The target was a short chain dehydrogenase from Kingella potus.

Target sequence: MLVIIGGSGMLFAASQTLTEHSQTQVLLCGRQQARYQAILTAFEHAEFFPFDFSQAKSYAALAEKLNQQTQPISLLAWIHSPYYPHLLKLLDEIKPLLKKAYLVKGTSSNPLPQALMNDFPLTVIQLGKHTSENRWLTHQEISQQVLEAVAGKQAV

Starting minibinder sequence: NSLLSAFLRDYMLRFTEAMLAEMRANPDGMTGGNEYDIMEQLEDLALDLKDLRAANSAPAGEIAELRARFESLRNLAESSRLDMARVREYMAAQ

Structure prediction before any mutation:
């Protein structure tokens, strides 16, 4: 199962591509199903899960749903830095099923909790500005970096 | 009630879009960090405000929640040193 948190905004193109290419069920997590509707309509193996990354109860509910699975779980998440402790608790609660996690991280003032870095199969996808132009990355460029990292094509 | 709610929603949308416009026009202008997190949240808020405008209805609790999100994000952007004078210029040019 592939679980996507924060995939309806800047990561939408990545969510769509990952869902299209997934041979397992995809759980699209967010506040509003309508934001994922194009993906949900196009792919029968996509499912919406109500989720608010700022609310601890959302992580508890997600952990409960995921622990009903018998198959490995891969996670792609963009969670804003004040809420990394909630992610840590989720990963700890699903640890036996967790195959791989990818955390998209923008410029941040908050360090990752050390346990996130050390105790889980986690890759951080660090976003920056465009390398040759003085601008932010576009949504498409952000999604491309995520797709490359998930496919194992991240630059060395 | 509904006229005040429509005015407040339109003001918040214009302000949110102006903050995004300044962030995009001046990528080095915010030295406090968190730029992608702020831009992502501002884009999400703008979509919710647009959806509310299109629905032609505004439950009082939904407006209050959106206002709280707007004020929190505006305060966060300002504390991250977004140029609010430039933001107001974008609003005036709309």

Every structure and binding outcome described here came from computation rather than from experiment.

The first variant carried M39→V, in the binder's second helix, and its predicted binding dropped sharply. In the starting design, M39 lay against the indole ring of W136, in a loop of the target. With valine there, the binder could no longer be placed on the target with confidence. Valine is also hydrophobic, but it is shorter, branches close to the backbone and is less at home in a helix, so it probably could not reproduce the fit of the long, flexible methionine. The starting design remained the running best.

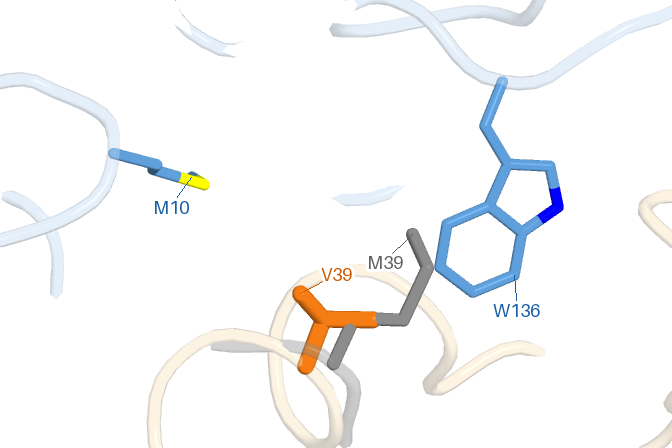
The M39→V swap near target M10 and W136, with the old side chain in gray, the new one in orange and target residues in blue. In every panel, a dashed line is a polar contact in that particular model; the text goes by what most predictions agree on, which may be fewer bonds.

The binder with E43→R was predicted to underperform the running best by a wide margin. E43, one turn further along the second helix, had formed a hydrogen bond with target H139, and the arginine variant gave no reliable model of the complex. Glutamate can accept a hydrogen bond from histidine, whereas arginine is a bulkier, positively charged donor. Losing the acceptor and reversing the charge may both have hurt. E43 was kept.

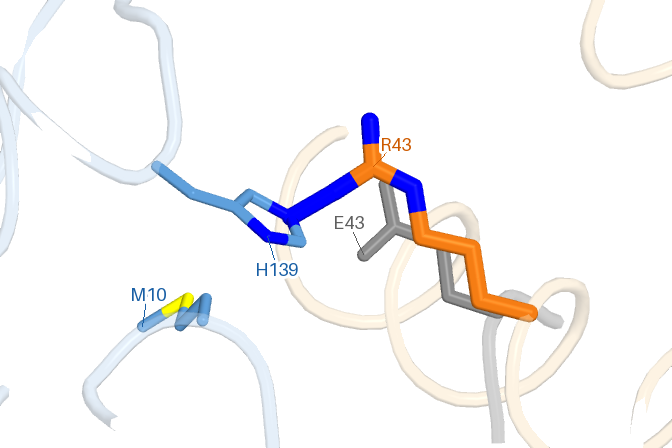
The E43→R swap, with target M10 and H139.

The next variant combined F7→R and T16→S, and the computed verdict was beneficial. Both positions lay in the binder's first helix, and neither made lasting contact with the target before or after the change. At the interface, binder E40 gained packing against target H80. An indirect effect on how the helices sat together was possible, but the contacts offered no clear explanation, and neither swap could be credited alone. Both were carried forward in the new running best.

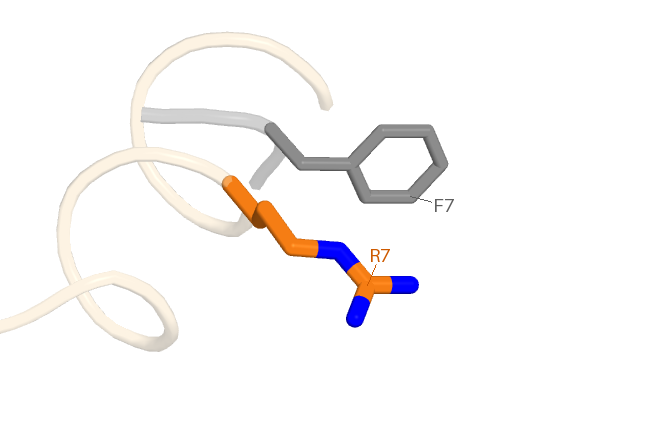
The F7→R swap, with no target residue near enough to be drawn.

What L47→K did to predicted binding, relative to the running best, was reduce it greatly. L47, in the second helix, had only grazed target R35, yet the lysine variant had no dependable docked arrangement. Charge was the likely reason: lysine put a positive group beside an arginine, in a region where the binder otherwise offered aspartates. Even a position with little contact can restrict which side chains are acceptable. Leucine stayed.

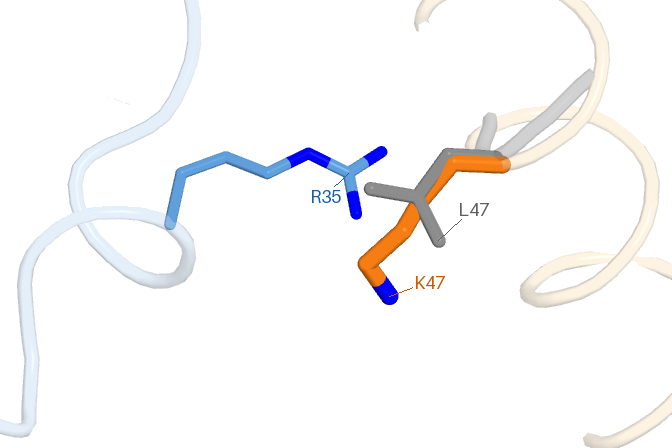
The L47→K swap beside target R35, with the variant overlaid on the earlier design's pose.

For E40→L, the prediction was much weaker binding. From the second helix, E40 had packed against target M10, W78 and H80 and had hydrogen-bonded to H80. With leucine, the model found no convincing way to seat the binder. A methionine and a tryptophan might seem to invite a hydrophobic partner, but leucine cannot hydrogen-bond through its side chain, which suggested that this site needed a polar group as well as packing. The swap was discarded.

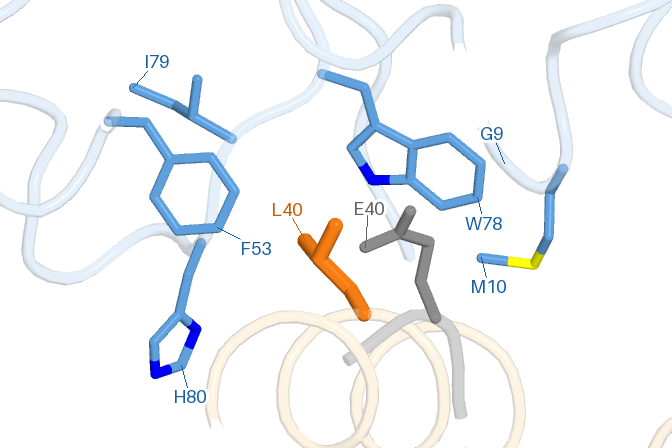
The E40→L swap among target residues including M10, F53, W78 and H80.

In the Y36→P variant, modelled recognition of the target was far poorer. Y36, early in the second helix, had nestled among target W78, G106, T107, L127, G128, W136 and I142, and had hydrogen-bonded to the backbone of G128 and L137. The proline variant yielded no trustworthy complex. Proline has neither the broad ring to fill such a pocket nor a hydroxyl to reach those backbone groups, and it may also have distorted the helix. The running best was unchanged.

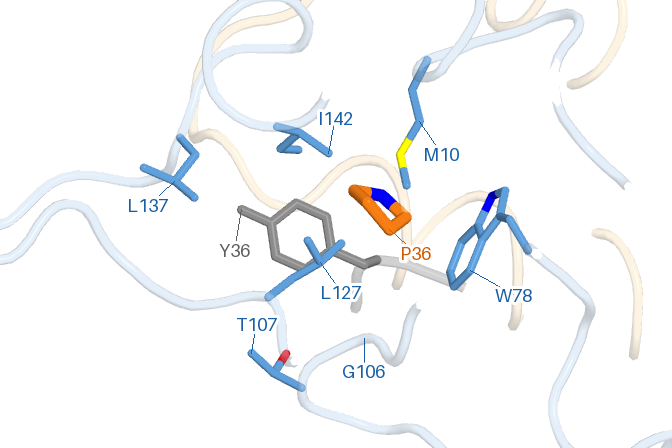
The Y36→P swap, with target residues including W78, G106, L127, L137 and I142.

With R81→G, in a loop of the binder, predicted binding rose. Neither residue at this position made sustained contact with the target, and the differences appeared elsewhere. The backbone of binder G32 formed a hydrogen bond to target S109, and that of binder G33 bonded to target T107 and the backbone of S108. Meanwhile, binder Y36 lost its packing on T107, and E40 its packing on H80. Glycine might have let the binder settle differently, or removing a positive charge might have helped, but no direct contact accounted for the gain. This variant became the running best.

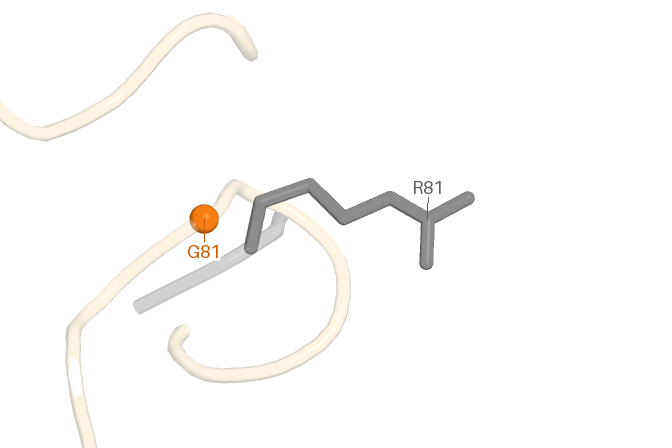
The R81→G swap, with no target residue within drawing range.

The binder with both D28→N and G32→K was predicted to fall far short of the running best. Both positions lay in the loop leading into the second helix. D28 had made a salt bridge with target K129 and a hydrogen bond with N134; asparagine hydrogen-bonded to both but had no charge for the salt bridge. K32 made no persistent contact, so the glycine's backbone bond to target S109 was gone. Elsewhere, binder E35 gained a hydrogen bond to target T107, and binder D37 stopped packing on G106. The lost charge pair and a less pliable loop were both plausible causes, and this variant could not separate them. Neither swap was kept.

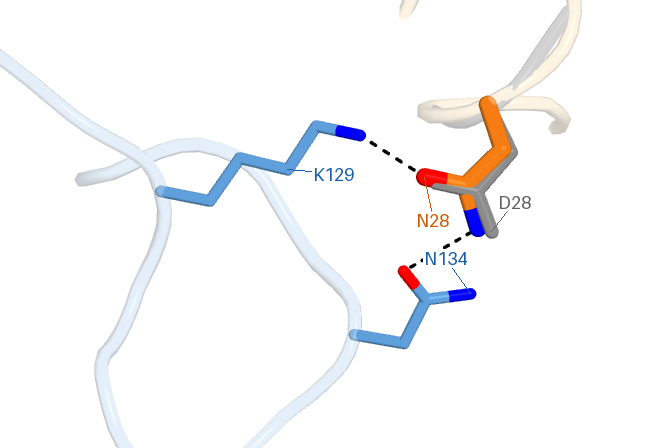
The D28→N swap, with target K129 and N134.

For the Y36→N variant, the computed verdict was strongly detrimental. The tyrosine had spanned the pocket lined by target W78, L127, W136, L137 and I142 while bonding to the backbone of G128 and L137. With asparagine, the binder's placement became uncertain. Asparagine can form hydrogen bonds, but it was probably too short to reach the same partners and too polar for the pocket's walls. Y36 was retained.

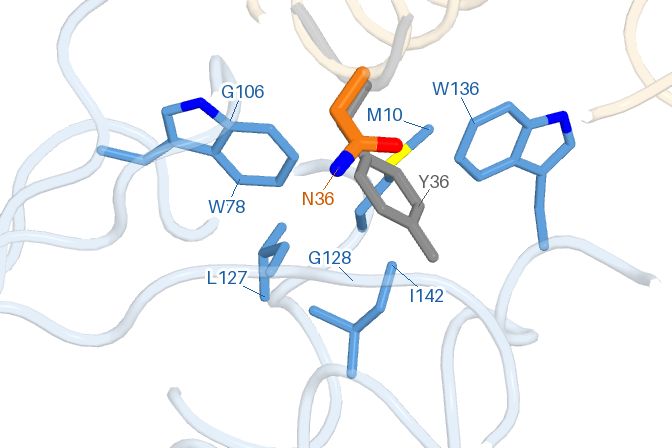
The Y36→N swap, overlaid on the earlier design's pose, with target residues including W78, L127, G128, W136 and I142.

The effect of Y36→F together with D44→L was to lower predicted binding severely. Phenylalanine preserved the aromatic ring but lacked the hydroxyl needed to bond to the backbone of target G128 and L137. Leucine, further along the second helix, removed the charge with which D44 had formed a salt bridge to target R31. No well-defined complex emerged. Either loss could have been responsible, so the variant did not establish whether the hydroxyl itself was essential. Both swaps were dropped.

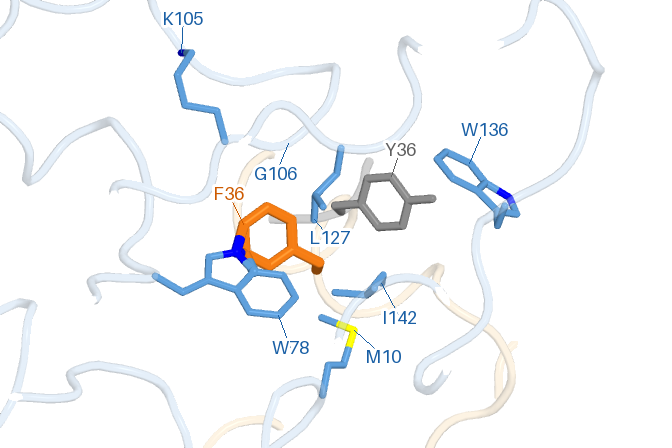
The Y36→F swap, with target residues including W78, G106, L127, W136 and I142.

In short, D48→Q was expected to make binding much worse. D48, in the second helix, had formed salt bridges with target R31 and R35 and a hydrogen bond with target Q32. Glutamine kept only a glancing contact with Q32. Although still polar, it was neutral and longer, and the result suggested that this pair of arginines needed a well-placed negative charge. The aspartate stayed.

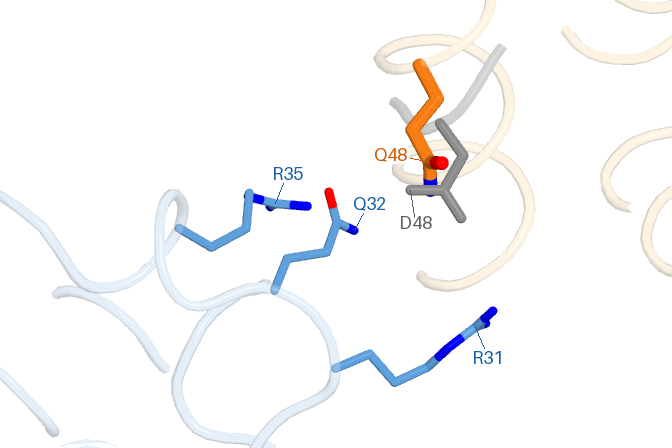
The D48→Q swap, with target R31, Q32 and R35.

In the variant pairing Y36→Q with E43→L, predicted recognition of the target was much weaker. Glutamine replaced the ring that had filled the pocket around target W78 and W136, while leucine could not supply the hydrogen bond that E43 had made to target H139. The complex could not be modelled with any assurance. Each position had already suffered from a different swap made alone, so both changes may have contributed, in unknown shares. Neither was carried forward.

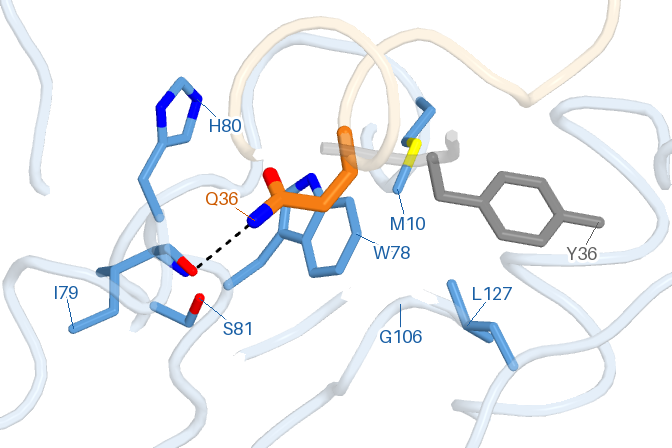
The Y36→Q swap, with target residues including M10, W78, H80, G106 and L127.

When Y36→M was tried, modelled binding fell steeply. Methionine offered a sizeable hydrophobic side chain in place of the tyrosine that had packed against target W78, L127, W136 and I142, yet it too left the binder without a credible bound position. It had no flat ring and no hydroxyl for the backbone of G128 and L137. Taken with the proline and asparagine variants, this suggested that the pocket favored tyrosine's combination of shape, reach and hydrogen bonding. The running best stood.

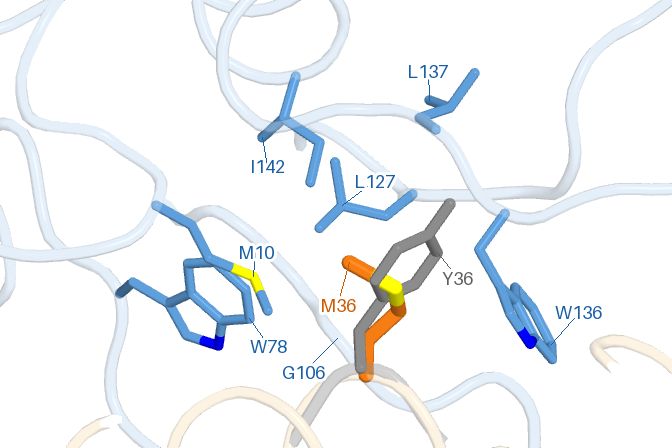
The Y36→M swap, superimposed on the earlier design's pose, with target residues including W78, L127, W136, L137 and I142.

The binder with E40→D was predicted to outbind the running best. E40 had packed on target M10 and W78 and hydrogen-bonded to H80. Aspartate kept those contacts, added packing on H80 and formed a new hydrogen bond to W78. Shorter by one methylene, it seemed to hold the carboxylate where both rings could engage it, a reading that also fitted the poor result with leucine. Nearby, the backbone bonds from binder G32 and G33 disappeared, while binder N34 packed on and hydrogen-bonded to target S108, and the backbone of binder E35 bonded to T107. The swap was adopted into the running best.

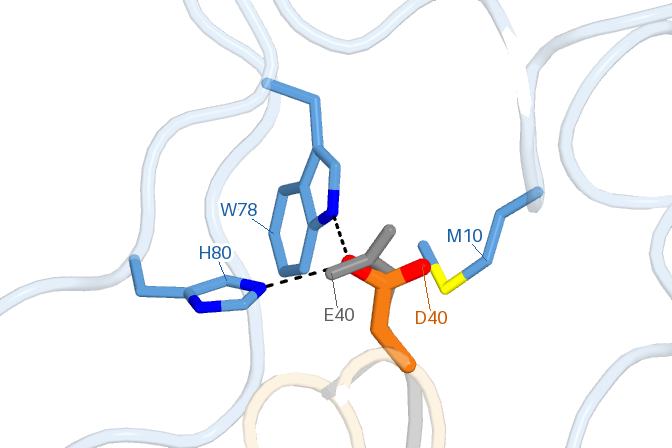
The E40→D swap, with target M10, W78 and H80.

For Y90→R, in the binder's fourth helix, the computed verdict was inconsequential. Neither tyrosine nor arginine touched the target consistently. The loop contacts nevertheless switched back: binder G32 and G33 regained their backbone bonds to target T107, S108 and S109, while N34 lost its contacts with S108 and E35 its backbone bond to T107. That this exchange made so little difference suggested that the two loop arrangements were about equally good. The swap was not kept.

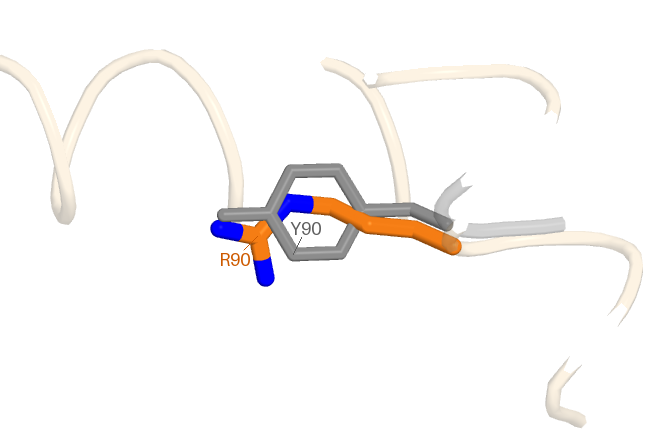
The Y90→R swap, with no target residue close enough to appear.

The best design overall was the E40→D variant, which also carried F7→R, T16→S and R81→G. It was predicted to bind far better than the starting design, and its interface was modelled with confidence.

Final sequence: NSLLSARLRDYMLRFSEAMLAEMRANPDGMTGGNEYDIMDQLEDLALDLKDLRAANSAPAGEIAELRARFESLRNLAESSGLDMARVREYMAAQ

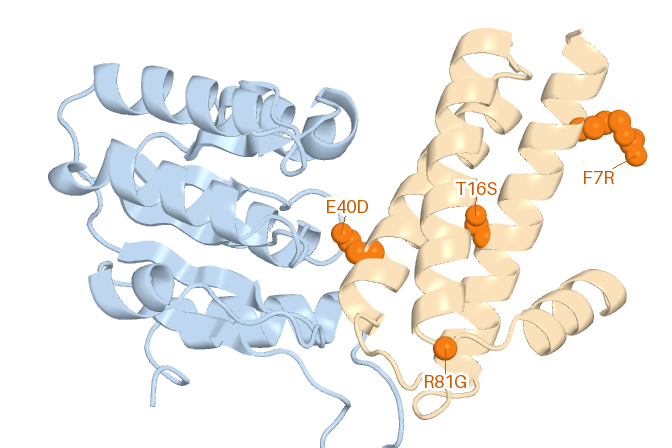
The whole final complex, with the target in pale blue, the binder in pale orange and the side chains that differ from the start as orange spheres.

Against this target, the predictions favored an interface carried mainly by the binder's second helix. They called for tyrosine at position 36, filling the pocket formed by target W78, L127, W136 and I142 and bonding to the backbone of G128 and L137, with a long, flexible hydrophobic side chain, methionine, at position 39 against W136. At position 40, aspartate facing target W78 and H80 was preferred to glutamate and far preferred to leucine. Glutamate suited position 43, opposite target H139.

The predictions also favored negative charge opposite target R31 and R35. The evidence was clearest for binder D48. Binder D44 and D51 made salt bridges there too, as did D28 with target K129, but none of these was changed on its own. The swaps to avoid were those that put positive charge at positions 43 or 47, removed the carboxylate at 40 or 48, put a short branched residue at 39, or replaced Y36. Positions away from the interface offered room for predicted gains, though the contacts gave no clear rule for choosing them.